# An antibody Fv against a Desulfoluna Nudix hydrolase domain

A leucine on one of the target's strands lies where both antibody chains meet, a hydrophobic spot in a site rich in acidic and polar residues. The target is a Nudix hydrolase domain from Desulfoluna, and the binder is an antibody Fv.

Target sequence: MIISLNIAKAVITDGQNILMLMKEYDNGHTLYTLPGGRQKAGETLEEAVVREVHEEVAATVNVLGLLGVYEHSHPARKDPEITQHHVEFAFLCELNEPYDPVMGHTPDPHQVSVEWVSRQSLQKLTLHPEELEGFLKAFKLPDPPVYLGHIS

Starting Fv: VH: QVQLVESGPALVKPTQTLTLTCSFSGFSLSTDLISISWIRQPPGKALEWLALIFSFDGKFYSSSLKTRLTISKDTSKSQVVLTMTNMDPVDTATYYCARKRSGGRRGGFGFDLWGRGTLVTVSS VL: QPVLTQPPSASGTPGQRVTISCSGSSSNIGRNGVSWYQQVPGTAPKLLIYGNKYRPSGVPDRFSGSKSATSASLAISGLQSEDEADYYCAARDSSSTITWVFGGGTKLTVL

Folding the sequences together gives this model.
Amino acid sequence: MIISLNIAKAVITDGQNILMLMKEYDNGHTLYTLPGGRQKAGETLEEAVVREVHEEVAATVNVLGLLGVYEHSHPARKDPEITQHHVEFAFLCELNEPYDPVMGHTPDPHQVSVEWVSRQSLQKLTLHPEELEGFLKAFKLPDPPVYLGHIS
Amino acid sequence: QVQLVESGPALVKPTQTLTLTCSFSGFSLSTDLISISWIRQPPGKALEWLALIFSFDGKFYSSSLKTRLTISKDTSKSQVVLTMTNMDPVDTATYYCARKRSGGRRGGFGFDLWGRGTLVTVSS
Amino acid sequence: QPVLTQPPSASGTPGQRVTISCSGSSSNIGRNGVSWYQQVPGTAPKLLIYGNKYRPSGVPDRFSGSKSATSASLAISGLQSEDEADYYCAARDSSSTITWVFGGGTKLTVL
């Protein structure tokens, strides 16, 4: 059985650094990923990314635009007969007030820390997904904008 | 030294196209999340935001003026250019360029650097 | 009519505390950070406050900002004669694509 999920991800950056979650698993593996999570019913994707950022890293952000969309599938952790198909929407975000990296009070599973990661040093990290390295090194905002938000 | 300098004509006739150049120095659009905006102020009146362009590309325009405005950048010359078509006497104003940047952990600044402005008069 | 509403004028005597208000909506002040600018006549605006309450380097701590719901406030304590200027609030507006809106400005007179 396949379940499709819309995932809103945040690229929170000052241009040189990107705010990332560091996750550590029971087998000692660590990886870095973007803050974000599932779109809930009744939310736009922009609302979802703002909410998830606040929940996971206790930050308030402005959404500047959609950078790109990527998809991947994997077996669900709780039921390996279920395939989760993630459609991930990566938004460029900026902090709207001073922020020191801290865990939010609803952290993502296995989240150990929140870190500023140098854009120039991404190749030194294990990223999830691994294609994120190329994406985060070369993104640009589309002109004209491609994400129009909720329209009637 | 970090600065913005506006340049362009002081006098423009009605219906003509205005071209303004913002020349900047002491910072780079390639290293930080930065936007350059154009903001105008008619004599004795409030500030009005016109347009912006990001260091990561992406352009945004005032809703009421978007059909008349074009913003672009030339990174090799450290310049941002605004073009405004079909000028009218009501467009007489001082035109400023201003920088907004992200300060990383300090958050996004407001417009933290302004040029001195250039007065554009639209008259026959 | 400006999207953000400010009183057209304010006044105080040296040493007093004055407050300048800025009223907006849920699409601007309600979800976005507020910045404040000082403009001495004949000069470019200068950033005083960003992110509702933070001062850039070089701005005296007698300038402070706050926000509640869709309204913002700039307070100037220990008022000085050089504080006589125009004051503008600004915020990003998120009702459509990215735009910025300014208040109509407040002329502060130091008596």
């Amino acid at each position: 059985m396949i379940i499709s999920l819309n995932i809103a991800k945040a690229v929170i950056t000052d241009g040189q650094n990107i705010l990332m979650l560091m996750k550590e698993y029971d087998n000692g593996h660590t990886l870095y990923t973007l803050p974000g999570g599932r779109q809930k019913a009744g939310e736009t994707l922009e609302e979802a990314v703002v909410r998830e950022v606040h929940e996971e890293v206790a930050a308030t952000v402005n959404v500047l635009g959609l950078l790109g969309v990527y998809e991947h599938s994997h077996p669900a952790r709780k039921d390996p007969e279920i395939t989760q198909h993630h459609v991930e929407f990566a938004f460029l975000c900026e902090l709207n007030e001073p922020y020191d990296p801290v865990m939010g009070h609803t952290p993502d599973p296995h989240q150990v820390s929140v870190e500023w990661v140098s854009r120039q040093s991404l190749q030194k990290l294990t990223l999830h997904p691994e294609e994120l390295e190329g994406f985060l090194k070369a993104f640009k905002l589309p002109d004209p904008p491609v994400y129009l938000g909720h329209i009637s | 030294q970090v600065q913005l300098v506006e340049s362009g004509p002081a006098l423009v006739k009605p219906t003509q196209t205005l071209t303004l150049t913002c020349s900047f120095s002491g910072f780079s659009l390639s290293t930080d999340l930065i936007s350059i905006s154009w903001i105008r102020q008619p004599p004795g009146k409030a500030l009005e935001w016109l347009a912006l362009i990001f260091s990561f590309d992406g352009k945004f325009y005032s809703s009421s003026l978007k059909t008349r405005l074009t913003i672009s950048k030339d990174t090799s010359k450290s310049q941002v250019v605004l073009t405004m078509t079909n000028m009218d006497p009501v467009d007489t104003a001082t035109y400023y360029c201003a920088r907004k940047r992200s300060g990383g952990r300090r958050g996004g600044f407001g417009f933290d650097l302004w040029g001195r402005g250039t007065l554009v008069t639209v008259s026959s | 009519q400006p999207v953000l509403t400010q009183p057209p004028s304010a006044s105080g005597t040296p040493g007093q505390r004055v407050t300048i208000s800025c009223s907006g909506s849920s699409s601007n002040i309600g979800r976005n950070g507020v910045s404040w600018y000082q403009q001495v006549p004949g000069t470019a605006p200068k950033l005083l406050i960003y992110g509702n309450k933070y001062r850039p380097s070089g701005v005296p701590d007698r300038f402070s900002g706050s926000k509640s719901a869709t309204s913002a406030s700039l307070a100037i304590s220990g008022l000085q004669s050089e504080d006589e200027a125009d004051y503008y609030c600004a915020a990003r507006d998120s009702s459509s694509t990215i735009t910025w809106v300014f208040g109509g400005g407040t002329k502060l007179t130091v008596l």

Every structure and binding outcome here comes from computational prediction, not measurement. Binder residues are marked heavy or light and numbered sequentially along each chain. Each mutant is compared with the parent sequence, the best design so far.

## Heavy CDR-H2 and the light framework

The heavy F54->E mutant shows sharply reduced predicted binding. In the parent sequence, this CDR-H2 phenylalanine rests against that strand leucine, target L64, and against target L141. With glutamate, no reliable pose emerges, plausibly because a charge is costly to bury between leucines. Heavy F54 stays.

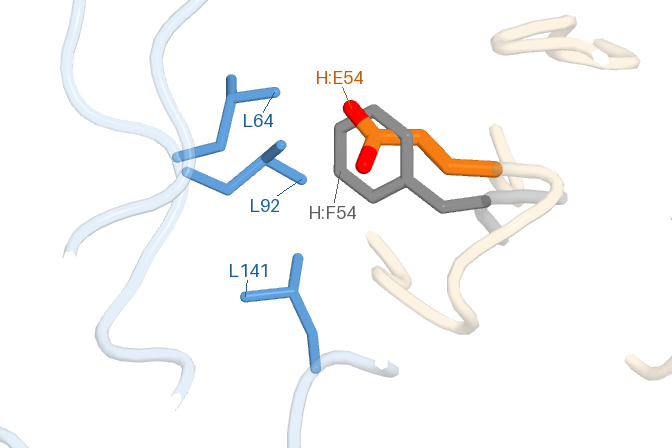
Heavy F54->E beside target L64, L92 and L141, with the old side chain gray, the new one orange and target residues blue. Each close-up shows one of several predicted models, with close polar atoms joined by dashes; some don't hold up in repeat predictions, and the text doesn't count them.

Light Y50->L yields a binder predicted to grip the target less firmly than the parent sequence. The framework tyrosine lies against target P98, whereas the mutant cannot be placed with confidence. A flat aromatic face often suits a proline ring, and branched leucine may be a poor substitute. The tyrosine is kept.

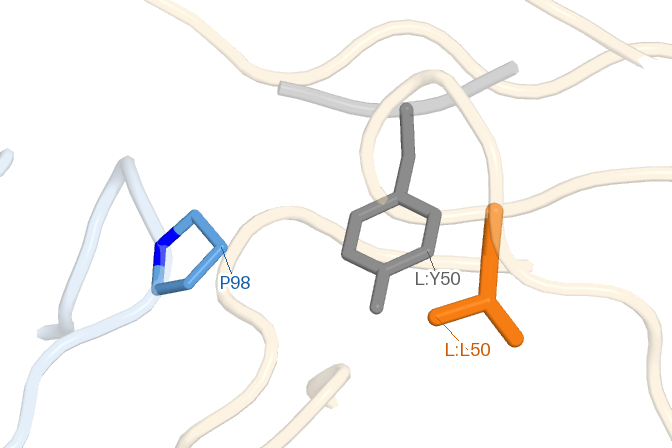
Light Y50->L beside target P98.

With heavy G58->V/K59->D, modelled binding deteriorates greatly. In the parent CDR-H2, heavy G58 grazes target L141 and P142, and heavy K59 forms a salt bridge with target D143. The mutant has no dependable pose. Aspartate could repel target D143, and valine could strain the loop, but their effects cannot be separated. Neither is kept.

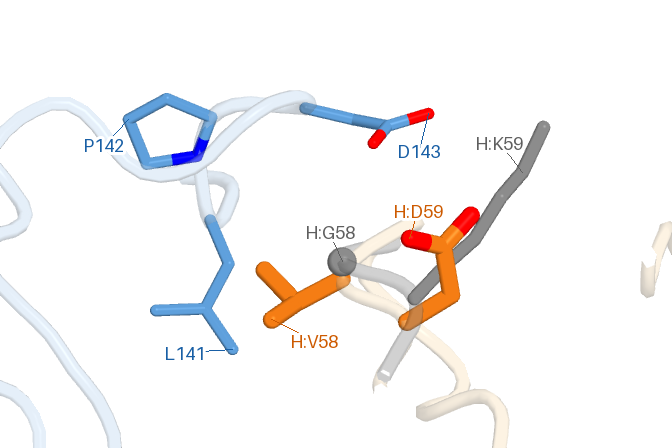
Heavy G58->V/K59->D, laid onto the parent pose, with target L141, P142 and D143.

## CDR-H3 and the light loops along target L95 to P98

The heavy G107->L mutant is expected to bind worse. The CDR-H3 glycine only brushes target L95, E97 and P98, and leucine finds no lasting contact. Target P98 also changes partners, losing light Y50 and gaining heavy F109, which suggests that the added bulk disturbs the local fit. Glycine stays.

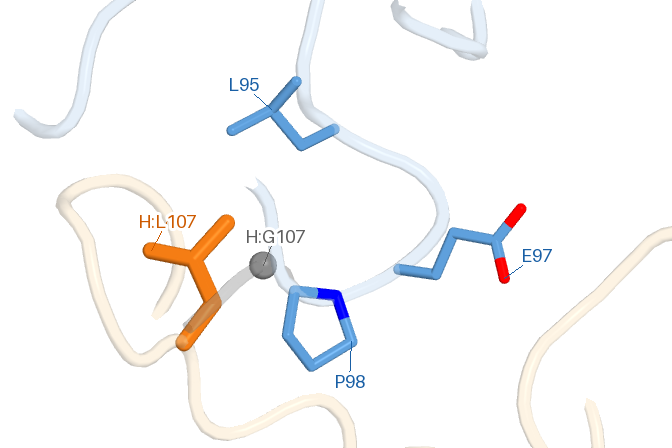
Heavy G107->L near target L95, E97 and P98.

Next comes heavy F109->L/light N32->S, and the result is a tighter predicted binder than the parent sequence. In CDR-H3, heavy F109 has no stable target contact, while leucine settles against target L95 and N96. In CDR-L1, light S32 remains peripheral, skimming target N96 as well as N62. Heavy R105 also gains contact with target W116. A better-fitting leucine is a plausible explanation, but neither replacement is tested alone. Both enter the parent sequence.

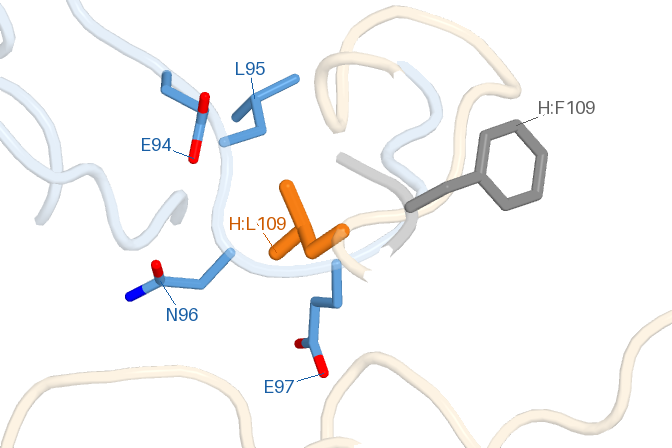
Heavy F109->L with target E94, L95, N96 and E97.

The light Y54->R mutant shows reduced binding in the prediction. This CDR-L2 tyrosine covers target E97 and P98, whereas arginine retains only the proline contact. No salt bridge to target E97 appears despite the opposite charges, so the ring's shape seems more useful here than a positive charge. The parent sequence is unchanged.

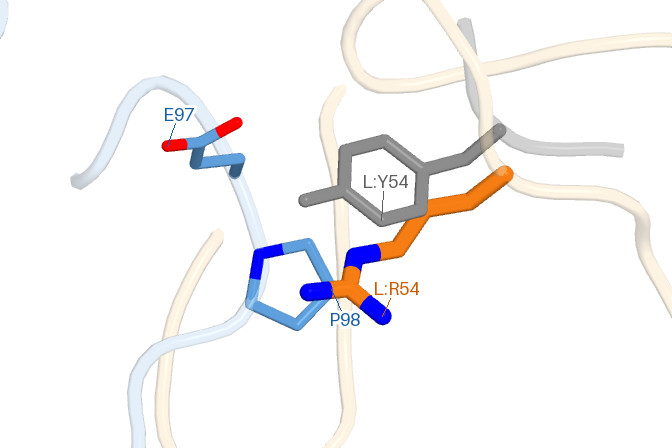
Light Y54->R beside target E97 and P98.

## CDR-H1 and CDR-L1

Heavy L33->M yields a binder computed to hold the target about as firmly as the parent sequence does. Both CDR-H1 residues lean on target T13 and D14 and form a backbone hydrogen bond with the latter. Methionine also reaches target L92, apparently without net benefit, perhaps because ordering its flexible chain has a cost. Leucine remains in the parent sequence.

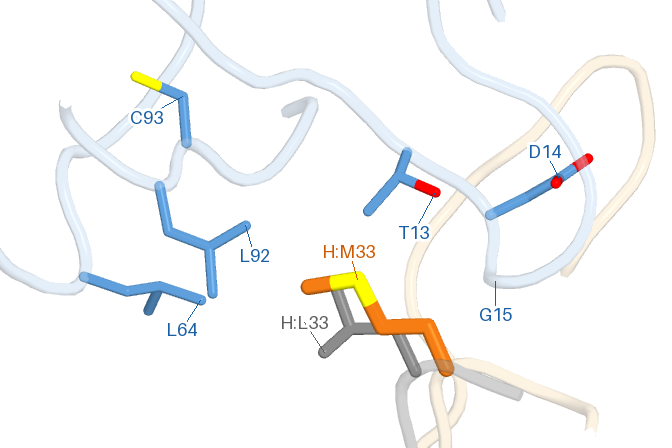
Heavy L33->M among target T13, D14, G15, L64, L92 and C93.

With light R31->T, predicted binding improves over the parent sequence. Arginine and threonine at this CDR-L1 position both make a backbone hydrogen bond to target N96, so the contacts do not explain the gain. Threonine is carried forward.

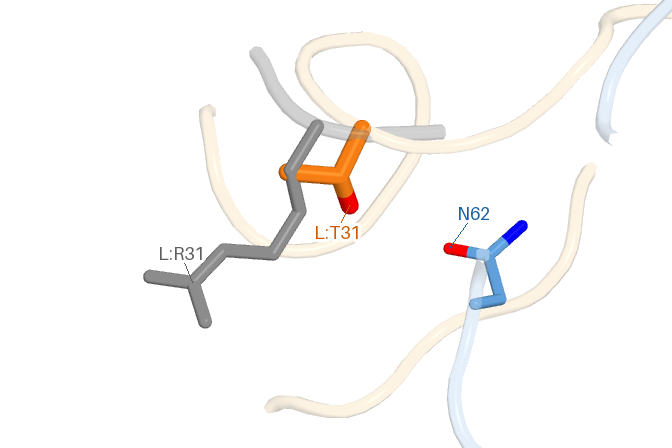
Light R31->T near target N62.

## CDR-H3, CDR-H2 and CDR-L2 against the target's loops

The heavy G107->F mutant is expected to bind the target worse. Glycine lightly touches target L95, E97 and P98, and the ring merely skims the last two. Backbone hydrogen bonds from heavy R105 to target Y99 and from heavy G108 to target L95 disappear. Heavy G104 takes over the bond to target Y99, and heavy L109 gains contact with target E94 and N96. Since leucine also fares worse here, CDR-H3 probably needs glycine's small size or flexibility, and it is retained.

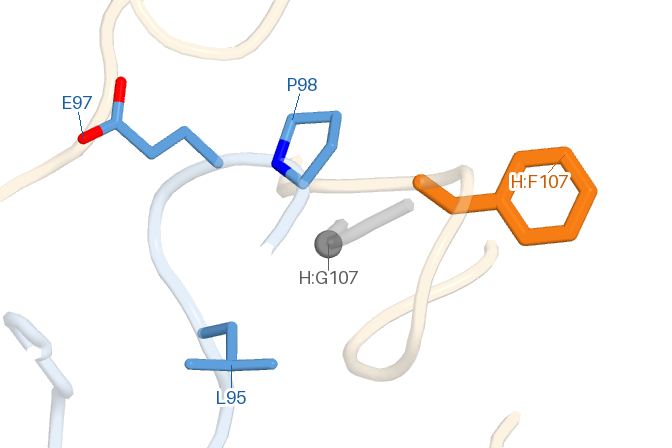
Heavy G107->F near target L95, E97 and P98.

The replacement under evaluation is heavy F56->W, and it gives a looser modelled binder than the parent sequence. The CDR-H2 phenylalanine sits against target G15 and F139, with its backbone hydrogen-bonded to that of target L141. Tryptophan keeps the packing and adds target R119, while heavy L33 reaches target L92, but the backbone bond is lost. The larger ring may push the loop out of register. Phenylalanine stays.

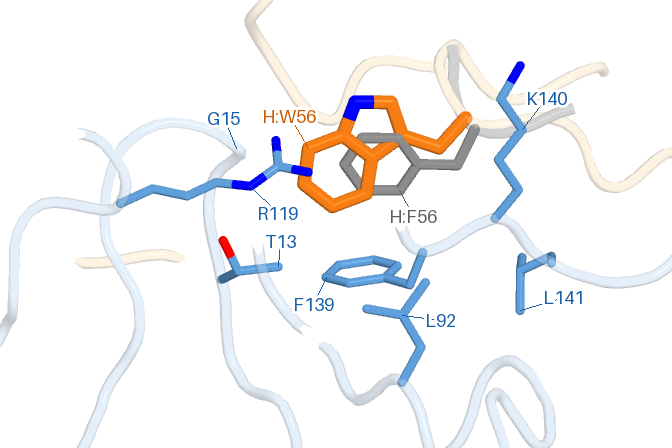
Heavy F56->W with target T13, G15, L92, R119, F139, K140 and L141.

The light G51->D mutant shows greatly reduced predicted binding. This CDR-L2 glycine lies just within reach of target N96 and E97, and with aspartate the complex has no trustworthy pose. Crowding, repulsion from target E97, or both could be responsible. The replacement is dropped.

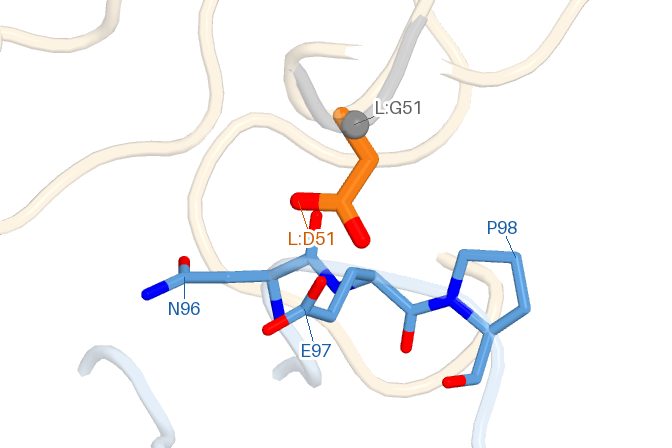
Light G51->D, laid onto the parent pose, with target N96, E97 and P98.

## Around target D14 and N96

Heavy L33->F yields a binder predicted to grip more firmly than the parent sequence. Phenylalanine preserves leucine's contacts with target T13 and D14, including the backbone bond, and extends to target L64 and L92. Heavy F56 now meets target T13 and light W100 meets target L64, although heavy D32 loses its hydrogen bond to target Q16. Methionine also reaches target L92 without a gain, so the rigid ring and its reach to target L64 may make the difference. Heavy F33 joins the parent sequence.

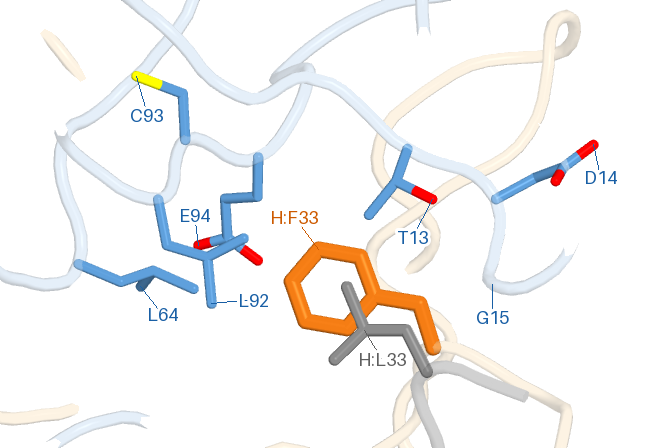
Heavy L33->F among target T13, D14, G15, L64, L92, C93 and E94.

With heavy G108->P, computed binding improves. Glycine makes glancing contact with target L95 and N96, and proline has no persistent contact of its own. Its CDR-H3 neighbours gain instead: heavy R105 rests on target D14, heavy R106 hydrogen-bonds to target Q16, and heavy L109 meets target E97. Proline restricts the backbone and may hold the loop in a shape that presents these side chains well. It is carried forward.

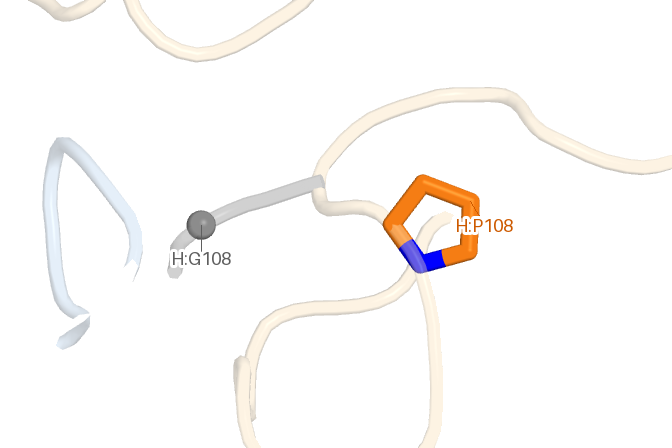
Heavy G108->P, with the old binder laid onto the new pose and no target residue close enough to draw.

The light G33->S mutant is expected to bind about as well as the parent sequence. The CDR-L1 glycine grazes target N62 and N96, while serine nestles against the latter and hydrogen-bonds to its backbone. Light Y54 gains contact with target E97, but light T31 loses its bond to target N96, so the changes may simply cancel. Glycine stays.

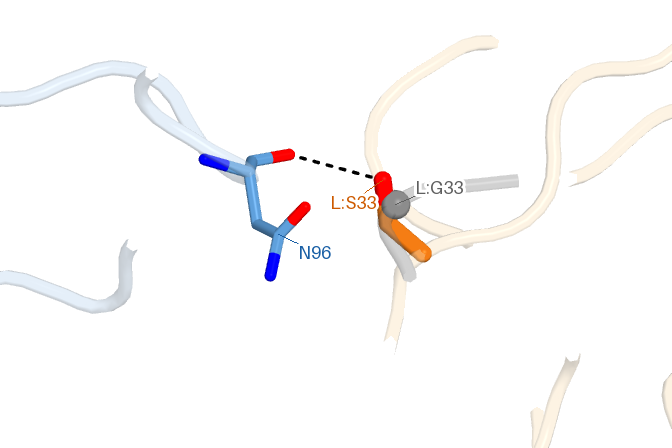
Light G33->S beside target N96.

## The whole interface

The best design carries heavy L33->F/G108->P/F109->L and light R31->T/N32->S. It is predicted to bind far better than the starting Fv, with a confidently modelled interface.

Final Fv: VH: QVQLVESGPALVKPTQTLTLTCSFSGFSLSTDFISISWIRQPPGKALEWLALIFSFDGKFYSSSLKTRLTISKDTSKSQVVLTMTNMDPVDTATYYCARKRSGGRRGPLGFDLWGRGTLVTVSS VL: QPVLTQPPSASGTPGQRVTISCSGSSSNIGTSGVSWYQQVPGTAPKLLIYGNKYRPSGVPDRFSGSKSATSASLAISGLQSEDEADYYCAARDSSSTITWVFGGGTKLTVL

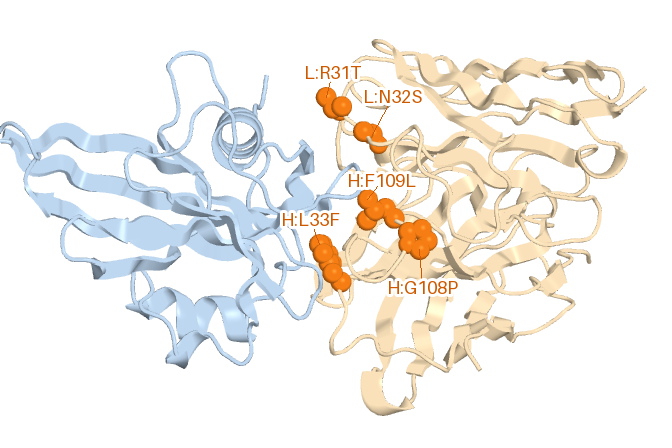
The final complex, with the target pale blue, the binder pale orange and side chains that differ from the start as orange spheres.

The predictions favor hydrophobic cover over target L64 and L92, supplied by heavy F33, F54 and F56 together with light I98 and W100. They favor tyrosines at light 50 and 54 against target P98, and threonine over arginine at light 31. In CDR-H3 they favor glycine at heavy 107 followed by proline, with heavy L109, tested only alongside light S32, lying on target L95 and E97. Basic side chains complement the acidic surface: heavy K59, K100 and R105 pair with target D143, E94 and D14, respectively.

They disfavor acidic residues at heavy 54 and light 51, the valine and aspartate pair at heavy 58 and 59, bulk at heavy 107, and tryptophan at heavy 56. An added contact alone does not ensure better predicted binding, especially when an existing backbone hydrogen bond is lost in exchange.